Engineer: The target is a DUF3783 domain-containing protein from Eubacteriales.

Target sequence: MKETILLFHIPDKEKLLKIEMALFPLHVRLKHVKEEEYHQPLGVLAGIKDAVPAEGTYTGSALPDTMVVFAFFDDNRLNQALAALKKSGAGPLPYKAVLTPTNQFWTAHECFTELKREHEAMTP

Starting nanobody, numbered sequentially: QLQLVESGGGLVQAGGSMRLSCAASGSIIGYLMGWHRQAPGKQRELVAAIRDDGILFDDSVKGRFTISRDNTKNTVYLQMNSLKVEDTAVYYCARYDVEDEALAYWGQGTQVTVSS

Computed backbone of the complex, before any changes:
Amino acid sequence: MKETILLFHIPDKEKLLKIEMALFPLHVRLKHVKEEEYHQPLGVLAGIKDAVPAEGTYTGSALPDTMVVFAFFDDNRLNQALAALKKSGAGPLPYKAVLTPTNQFWTAHECFTELKREHEAMTP
Amino acid sequence: QLQLVESGGGLVQAGGSMRLSCAASGSIIGYLMGWHRQAPGKQRELVAAIRDDGILFDDSVKGRFTISRDNTKNTVYLQMNSLKVEDTAVYYCARYDVEDEALAYWGQGTQVTVSS
């Protein structure tokens, strides 16, 4: 499977450019997930073979903040991508996930909710 | 298929100014466009990038260089002011296709030489 990074909710154009130019040398697939796709399972968005797309279009709210999902990376490649993002100057990206056999069935909001809960548990 | 042609390079004294142009054979609307440079014995490095209303500069050129584009002429410009000898390099224009496996189309480059 091609290494894929899903990008959710990056309205600041400069921040987006920093992320894109930092990740460009890794030659990974970048997907800018549009709000109309937020009802789709993450596995569908990442391109898992035989994943079943949900019908219709999303009409709910935007994510409250930026989320990044890494799909099909091994540990070494993930560390390279994380290092590149840290050097990008885009600022903190506290909501990052790796695609898993469990969360591939989650929507963007379901994934973000879990990441926010984990983040709040880690900060006093 | 897409061709990018740089022009405007040459010899200039330190402290001087120069404007580079990059003419594309196709539309640049919606695409991330940018300039890289490669000095002798060094790797190619980002100088500046532009999309609709977003601009990014390498720290080494901030405040001295500006980037702009004319979508009707499919052309990107790099205005270089307060040039230093260390700005000497071949300057390459690029159109990035970041969503399609991070591919880029490159021009053939234009030489910029800054003499002291």
């Amino acid at each position: 499977m091609k290494e894929t990074i899903l990008l959710f909710h990056i309205p600041d154009k400069e921040k987006l450019l920093k992320i894109e130019m930092a990740l460009f040398p890794l030659h990974v697939r970048l997907k800018h997930v549009k709000e109309e796709e937020y009802h789709q399972p993450l596995g569908v968005l990442a391109g898992i073979k035989d994943a079943v797309p949900a019908e219709g279009t999303y009409t709910g709210s935007a994510l409250p903040d930026t989320m990044v999902v890494f799909a099909f990376f091994d540990d070494n490649r993930l560390n390279q991508a994380l290092a590149a993002l840290k050097k990008s100057g885009a600022g903190p990206l506290p909501y990052k996930a790796v695609l898993t056999p469990t969360n591939q069935f989650w929507t963007a909001h379901e994934c973000f909710t879990e990441l926010k809960r984990e983040h709040e548990a880690m900060t006093p | 298929q897409l061709q990018l042609v740089e022009s405007g390079g040459g010899l200039v004294q330190a402290g001087g100014s120069m404007r580079l142009s990059c003419a594309a054979s196709g539309s640049i609307i919606g695409y991330l466009m940018g300039w890289h440079r490669q000095a002798p014995g060094k790797q190619r490095e980002l100088v500046a990038a532009i999309r609709d209303d977003g601009i990014l500069f390498d720290d080494s050129v901030k405040g001295r260089f500006t980037i702009s584009r004319d979508n009707t002429k499919n052309t990107v410009y790099l205005q270089m002011n307060s040039l230093k000898v260390e700005d000497t390099a071949v300057y390459y224009c690029a159109r990035y296709d970041v969503e399609d496996e991070a591919l880029a189309y490159w021009g053939q480059g234009t030489q910029v030489t800054v003499s002291s």

Analyst: All structures and outcomes here are computed predictions, not measurements.

Engineer: The first round puts isoleucine in place of Leu32 in the binder's CDR1, which rests against target Leu17 and Met21. What consequence does that have for binding?

Analyst: Predicted binding becomes stronger. Isoleucine keeps both contacts and adds target Glu20, so branching nearer the backbone may fit this helix better. This design becomes the baseline.

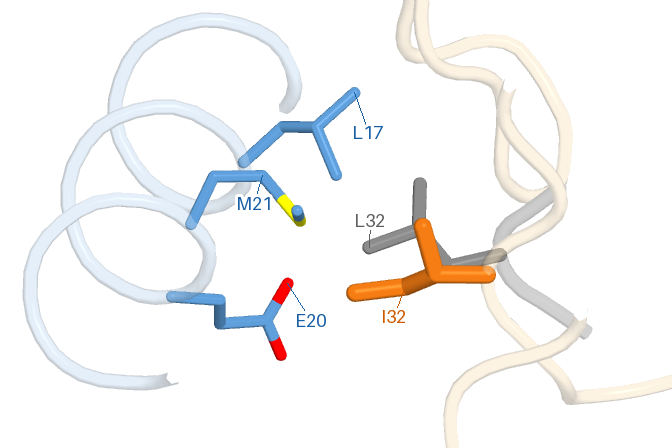
Isoleucine (orange) in place of binder Leu32 (gray), with target Leu17, Glu20 and Met21 in blue. Here and below, any dashes link polar atoms that lie close in one sampled model; the discussion ignores those that don't recur across predictions.

Engineer: In CDR2, take lysine in place of Arg51, which forms a salt bridge with target Glu20, and alanine in place of Gly54, which grazes target Lys13 and Leu17. How would you describe the impact?

Analyst: Positive, the predictions suggest, and both mutations carry forward. Lys51 keeps the bridge, Ala54 settles against target Lys13, Glu14 and Leu17, and binder Ala49 now meets target Met21. The added methyl plausibly fills a gap, though neither mutation can be credited alone.

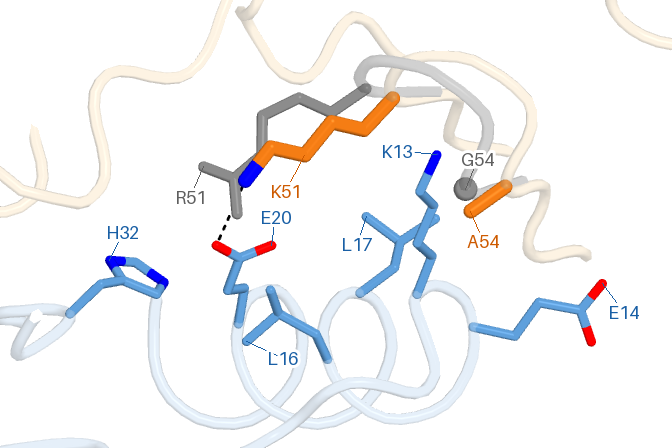
Lysine and alanine in place of binder Arg51 and Gly54, with target Lys13, Glu14, Leu17 and Glu20.

Engineer: Next is arginine in place of Asp53, which pairs with target Lys13, and alanine in place of CDR3's Val98, which touches target Glu20, Phe24 and Leu30. How does this compare with the baseline?

Analyst: It is predicted to bind far worse. The pose shifts, Arg53 pairs with target Glu14, and Ala98 only brushes target His32. Losing valine's nonpolar bulk may hurt, but so may the charge reversal.

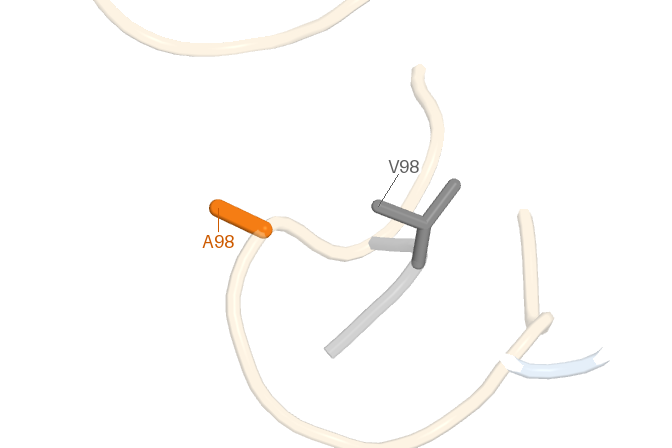
Alanine in place of binder Val98, with the old binder laid onto the new pose.

Engineer: Consider proline in place of Ala54, which sits against target Lys13, Glu14 and Leu17, and phenylalanine in place of Ile55, which hardly reaches that leucine. Would the binder lose grip?

Analyst: Yes, its modelled grip would loosen greatly. Phe55 meets target Leu17 and Met21, but the pose moves and Pro54 holds no stable contact. Proline's rigid backbone or the large aromatic ring could be distorting CDR2.

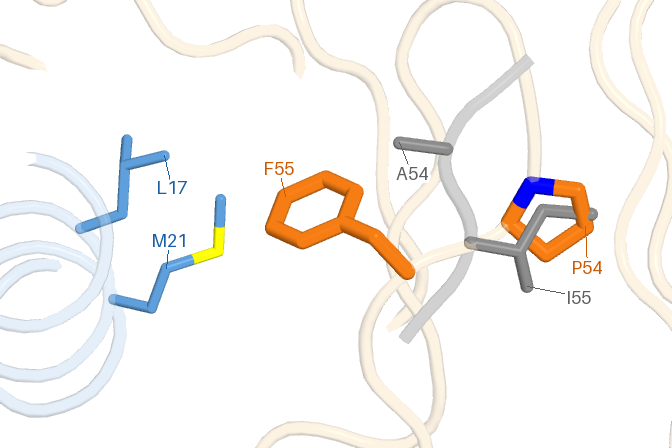
Proline and phenylalanine in place of binder Ala54 and Ile55, with target Leu17 and Met21 and the old binder laid onto the new pose.

Engineer: What consequence does isoleucine in place of Ala54 have, against the same three target residues?

Analyst: Predicted binding becomes weaker. Ile54 touches all three, but binder Val98 loses target Leu30 and binder Glu99 loses target His32. The extra bulk may nudge the binder enough to disturb CDR3.

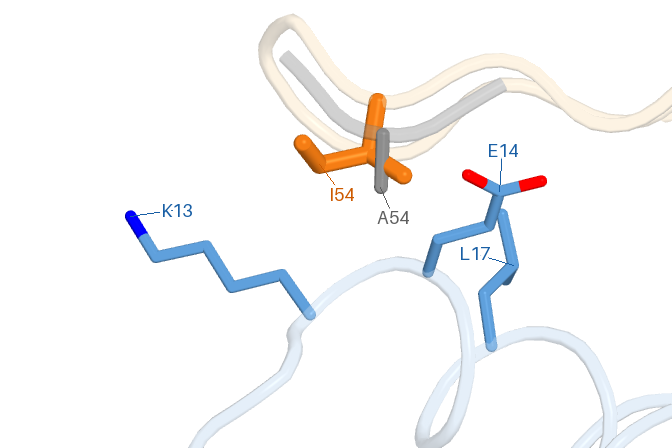
Isoleucine in place of binder Ala54, with target Lys13, Glu14 and Leu17.

Engineer: How would you describe the impact of proline in place of Ile55, which skims target Leu17, with aspartate in place of Val98, which lies against target Glu20, Phe24 and Leu30?

Analyst: Strongly negative, by prediction. No reliable binding arrangement emerges, so there are no contacts to read. Aspartate would bring a negative charge beside a glutamate and two nonpolar residues, while proline could strain CDR2.

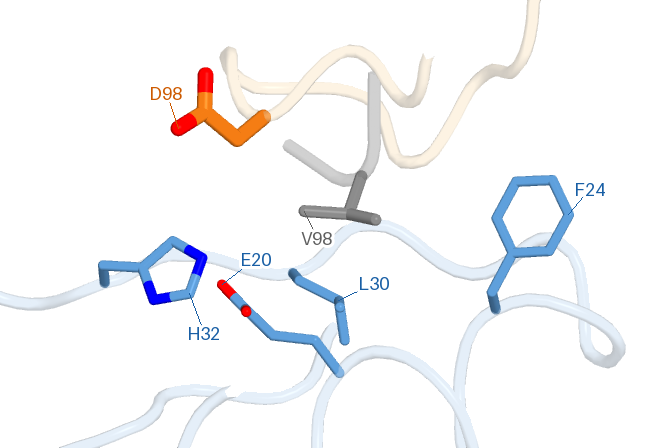
Aspartate in place of binder Val98, with target Glu20, Phe24, Leu30 and His32.

Engineer: Now take glutamine in place of CDR2's Ala49, which touches target Met21, and asparagine in place of CDR3's Tyr96, which covers target Met21 and Phe24. How does the binder compare?

Analyst: It is expected to bind far worse than the baseline, and its placement becomes uncertain. Both mutations bring polar amides to a greasy patch, a plausible cause, though their effects cannot be separated.

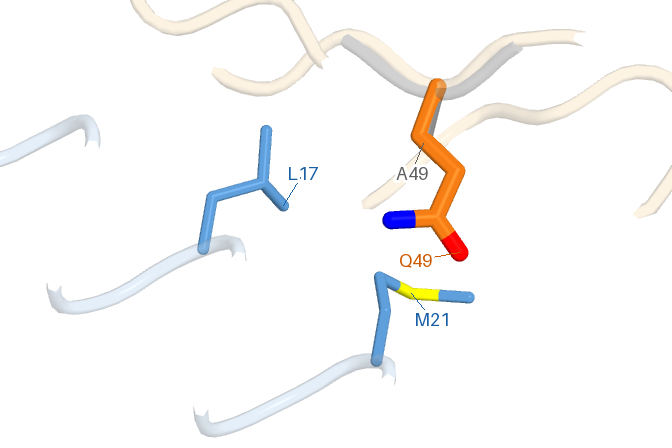
Glutamine in place of binder Ala49, laid onto the earlier pose, with target Leu17 and Met21.

Engineer: Binder Glu101 in CDR3 makes only glancing contact with target Lys2, His27 and Val28. With aspartate in its place, would the binder lose grip?

Analyst: No, its predicted grip stays about the same. Asp101 just grazes target Lys2, so this position probably contributes little with either acid. The baseline keeps glutamate.

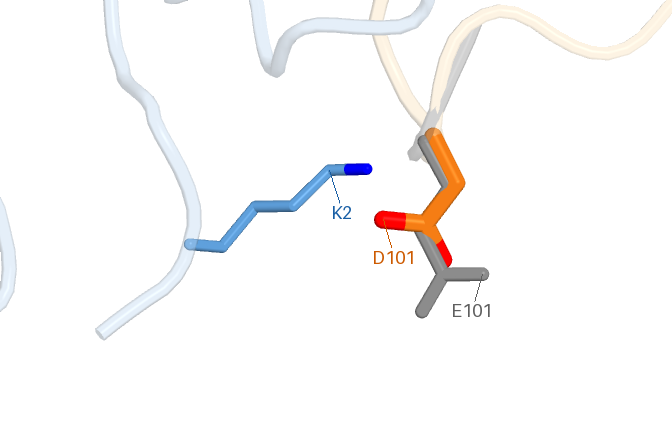
Aspartate in place of binder Glu101, with target Lys2.

Engineer: What consequence does phenylalanine in place of Tyr96 have, where the ring lies on target Met21 and Phe24?

Analyst: Essentially none for predicted binding, so tyrosine stays. Phe96 keeps both contacts, suggesting that the hydroxyl is dispensable. Elsewhere, binder Ala102 gains a backbone hydrogen bond to target His27, while framework Leu46 loses target Met21.

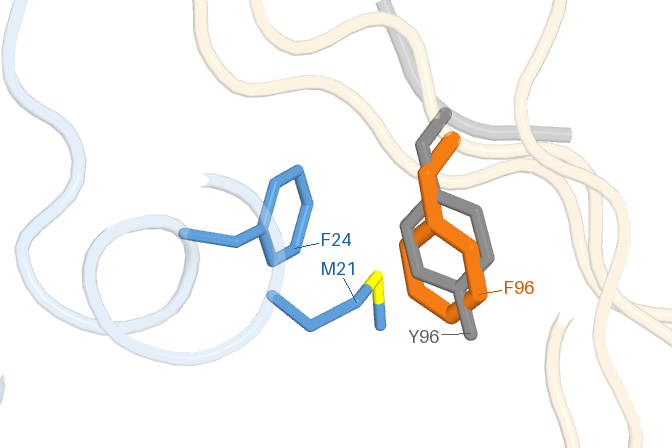
Phenylalanine in place of binder Tyr96, with target Met21 and Phe24.

Engineer: This round has lysine in place of both Ala49, which contacts target Met21, and Asp53, the partner of target Lys13. How would you describe the impact?

Analyst: Most likely very negative, with no dependable complex predicted. Lys49 could bury a charge against methionine, and Lys53 could turn an attraction into repulsion. Either might be responsible.

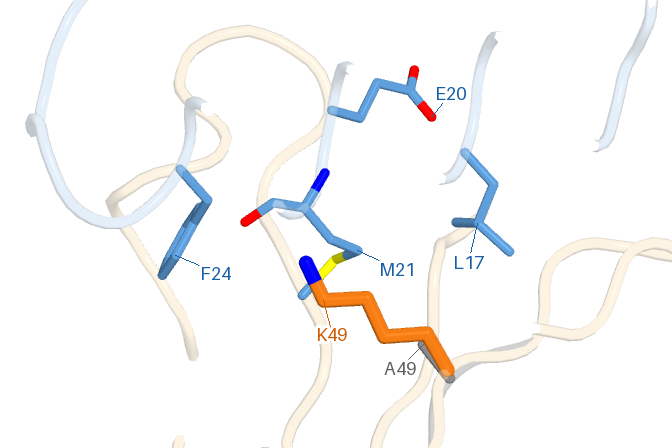
Lysine in place of binder Ala49, laid onto the earlier pose, with target Leu17, Glu20, Met21 and Phe24.

Engineer: Take tryptophan in place of Ala49, beside target Met21, and arginine in place of CDR3's Glu99, which touches and hydrogen-bonds to target His32. How does that compare with the baseline?

Analyst: It binds far worse in the prediction, with no convincing placement. Tryptophan may be too large for the space, or the reversed charge may unsettle CDR3.

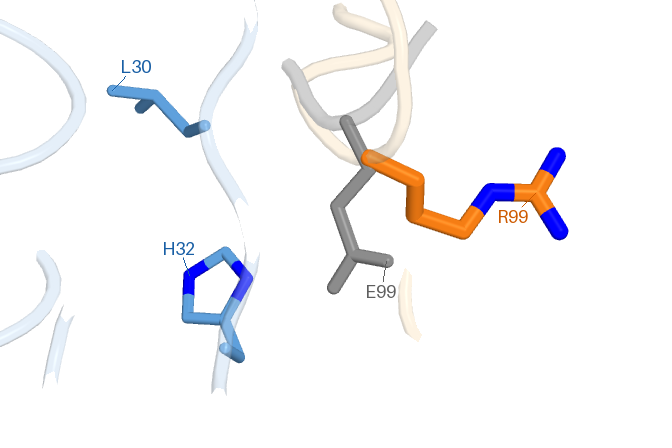
Arginine in place of binder Glu99, with target Leu30 and His32.

Engineer: Would the binder lose grip with lysine in place of Ile32, which contacts target Leu17, Glu20 and Met21?

Analyst: No, its computed grip stays about level. Lys32 still lies against the leucine and methionine and forms a salt bridge with the glutamate, but binder Val98 loses target Glu20, Phe24 and Leu30. Binder Asp100 also pairs with target Lys2, while binder Glu101 nears the like-charged target Glu20. Gains and losses seem to cancel, and isoleucine stays.

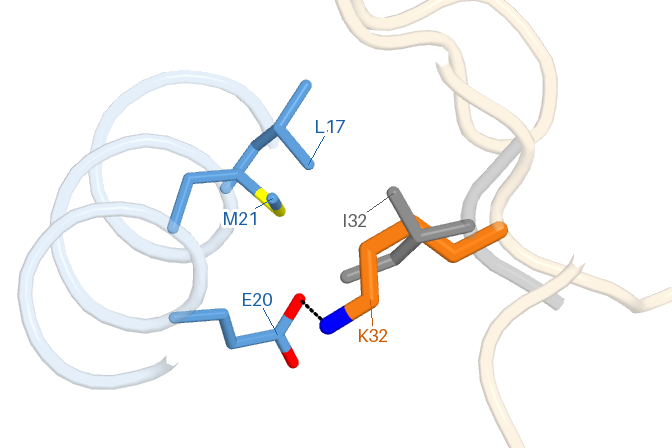
Lysine in place of binder Ile32, with target Leu17, Glu20 and Met21.

Engineer: What does tryptophan in place of Tyr96, over target Met21 and Phe24, do to binding?

Analyst: Modelled binding becomes weaker. Trp96 keeps only target Phe24, which binder Val98 and Ala102 both lose. The double ring probably crowds a space that suits a single ring.

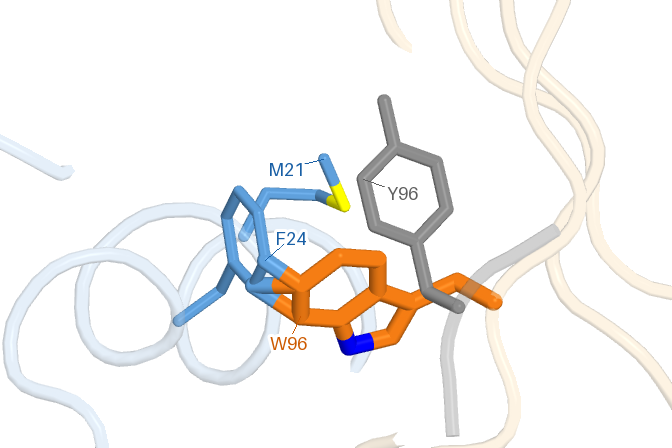
Tryptophan in place of binder Tyr96, with target Met21 and Phe24.

Engineer: How would you describe the impact of valine in place of Ile32, against target Leu17, Glu20 and Met21, plus glutamine in place of Tyr96, against target Met21 and Phe24?

Analyst: Negative, according to the prediction. In a shifted pose, Val32 trades target Leu17 for Phe24, Gln96 keeps only that phenylalanine, and binder Ala54 leaves target Lys13 and Glu14. With less nonpolar surface across the pair, the binder may slide.

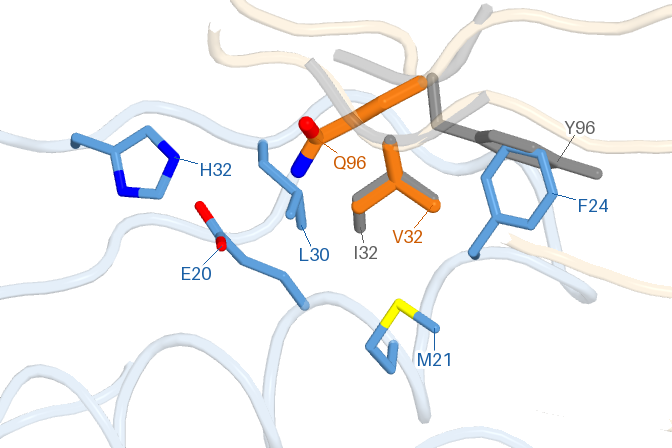
Valine and glutamine in place of binder Ile32 and Tyr96, with target Glu20, Met21 and Phe24 and the old binder laid onto the new pose.

Engineer: Next comes tyrosine in place of CDR2's Leu56, which spans target Leu17, Lys18 and Met21, with arginine in place of Glu99, the partner of target His32. How does the binder compare?

Analyst: It is predicted to bind far worse than the baseline. Tyr56 misses target Met21, and Arg99 loses the hydrogen bond, only skimming target Leu30, Lys31 and His32. Both losses could contribute.

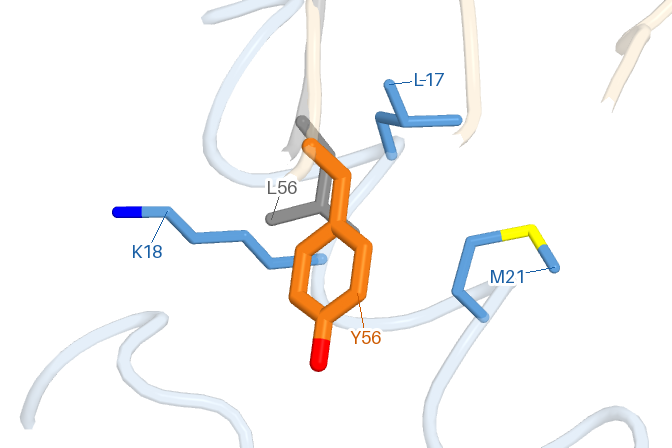
Tyrosine in place of binder Leu56, with target Leu17, Lys18 and Met21.

Engineer: With methionine in place of Ile32, facing target Leu17, Glu20 and Met21, would the binder lose grip?

Analyst: Yes, its predicted grip would loosen sharply. Met32 touches the same three residues, so the contacts do not explain the drop.

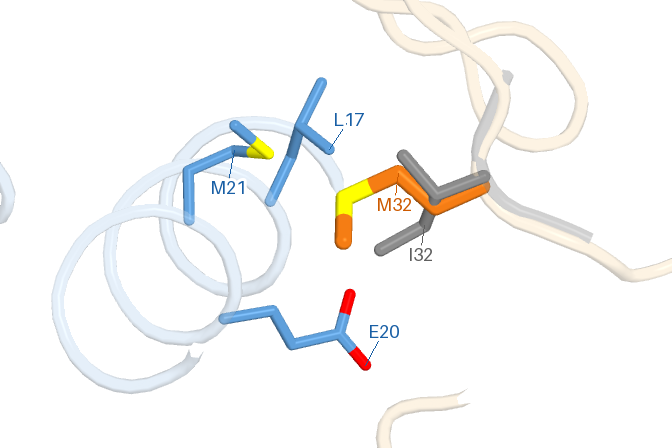
Methionine in place of binder Ile32, with target Leu17, Glu20 and Met21.

Engineer: What consequence follows from asparagine in place of Glu99, which both leans on and hydrogen-bonds to target His32?

Analyst: Computed binding becomes much weaker. Asn99 keeps a hydrogen bond to the histidine but no longer rests against it. That bond alone seems insufficient, though so small a contact change hardly explains so large a decline.

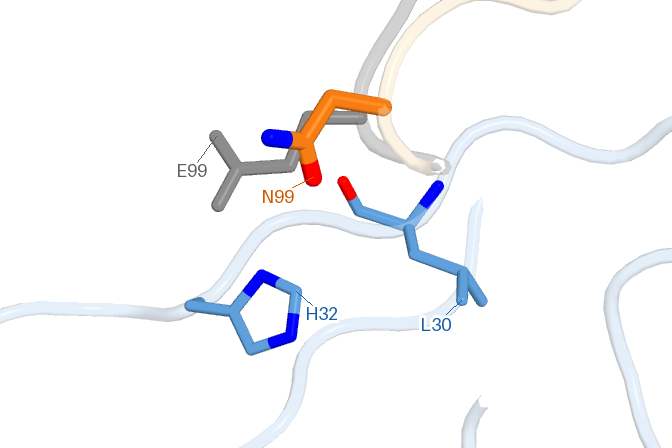
Asparagine in place of binder Glu99, with target Leu30 and His32.

Engineer: How would you describe the impact of leucine in place of Ala49, next to target Met21, and glycine in place of Glu99, bonded to target His32?

Analyst: Strongly positive, by prediction, and both join the baseline. Leu49 rests on target Met21, and Gly99 hydrogen-bonds backbone to backbone with target Leu30. Binder Asp100 gains a salt bridge to target Arg29, and binder Ala102 a backbone hydrogen bond to target His27. In exchange, binder Leu46 and Leu56 leave target Met21, and binder Val98 leaves target Phe24. Glycine may let CDR3 approach the target's strand while leucine covers the methionine more fully, but their shares are unknown.

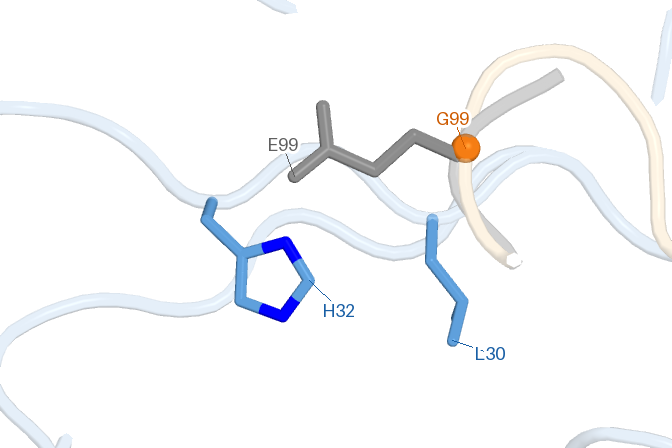
Glycine in place of binder Glu99, with target Leu30 and His32.

Engineer: Take phenylalanine in place of Asp97, which grazes target Phe24, and asparagine in place of Val98, now against target Glu20 and Leu30. How does this compare with the new baseline?

Analyst: It is expected to bind far worse, and no trustworthy pose emerges. Asparagine may suit the target's leucine poorly, or the added ring may reshape CDR3.

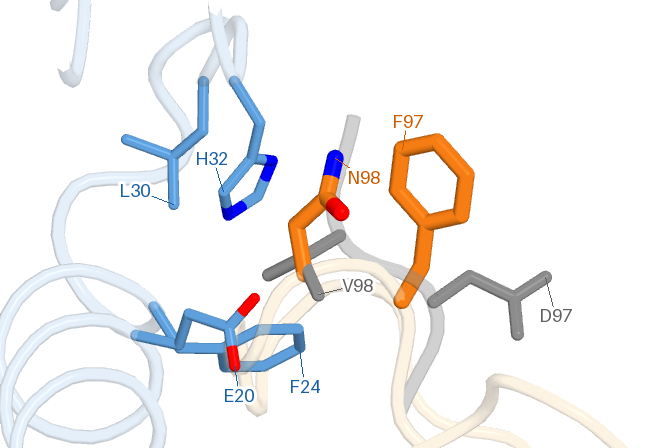
Phenylalanine and asparagine in place of binder Asp97 and Val98, laid onto the earlier pose, with target Glu20, Phe24 and Leu30.

Engineer: Which design is best overall?

Analyst: The one carrying Ile32, Leu49, Lys51, Ala54 and Gly99. It is predicted to bind far better than the start, with a confidently modelled interface.

Its sequence: QLQLVESGGGLVQAGGSMRLSCAASGSIIGYIMGWHRQAPGKQRELVALIKDDAILFDDSVKGRFTISRDNTKNTVYLQMNSLKVEDTAVYYCARYDVGDEALAYWGQGTQVTVSS

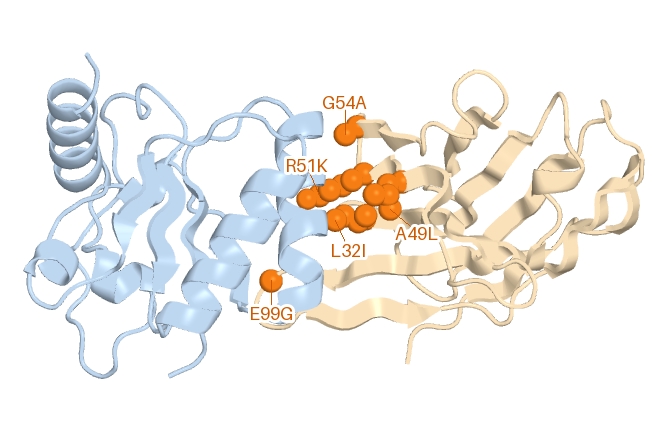
The final complex, with the target pale blue, the binder pale orange and side chains that differ from the start as orange spheres.

Engineer: What does this target want from a binder?

Analyst: The predictions favor closely fitted nonpolar side chains over the target's helical Leu17, Met21 and Phe24. On the binder, that means isoleucine at 32, leucines at 49 and 56, a small alanine at 54, a single aromatic ring at 96, and Ala102 and Ala104 beside the target's phenylalanine. Lysine is tolerated at 32, and binder Lys51 supplies a positive charge for target Glu20.

Along the target's strand, they favor binder Val98 and the Gly99 backbone against target Leu30, with binder Asp100 pairing with target Arg29.

They disfavor methionine at binder position 32, isoleucine at 54, tryptophan at 96 and asparagine at 99. Less certainly, since these come only in pairs, they argue against proline in CDR2, positive charges at 53 or 99, polar or very large residues at 49, and smaller or polar replacements for Val98.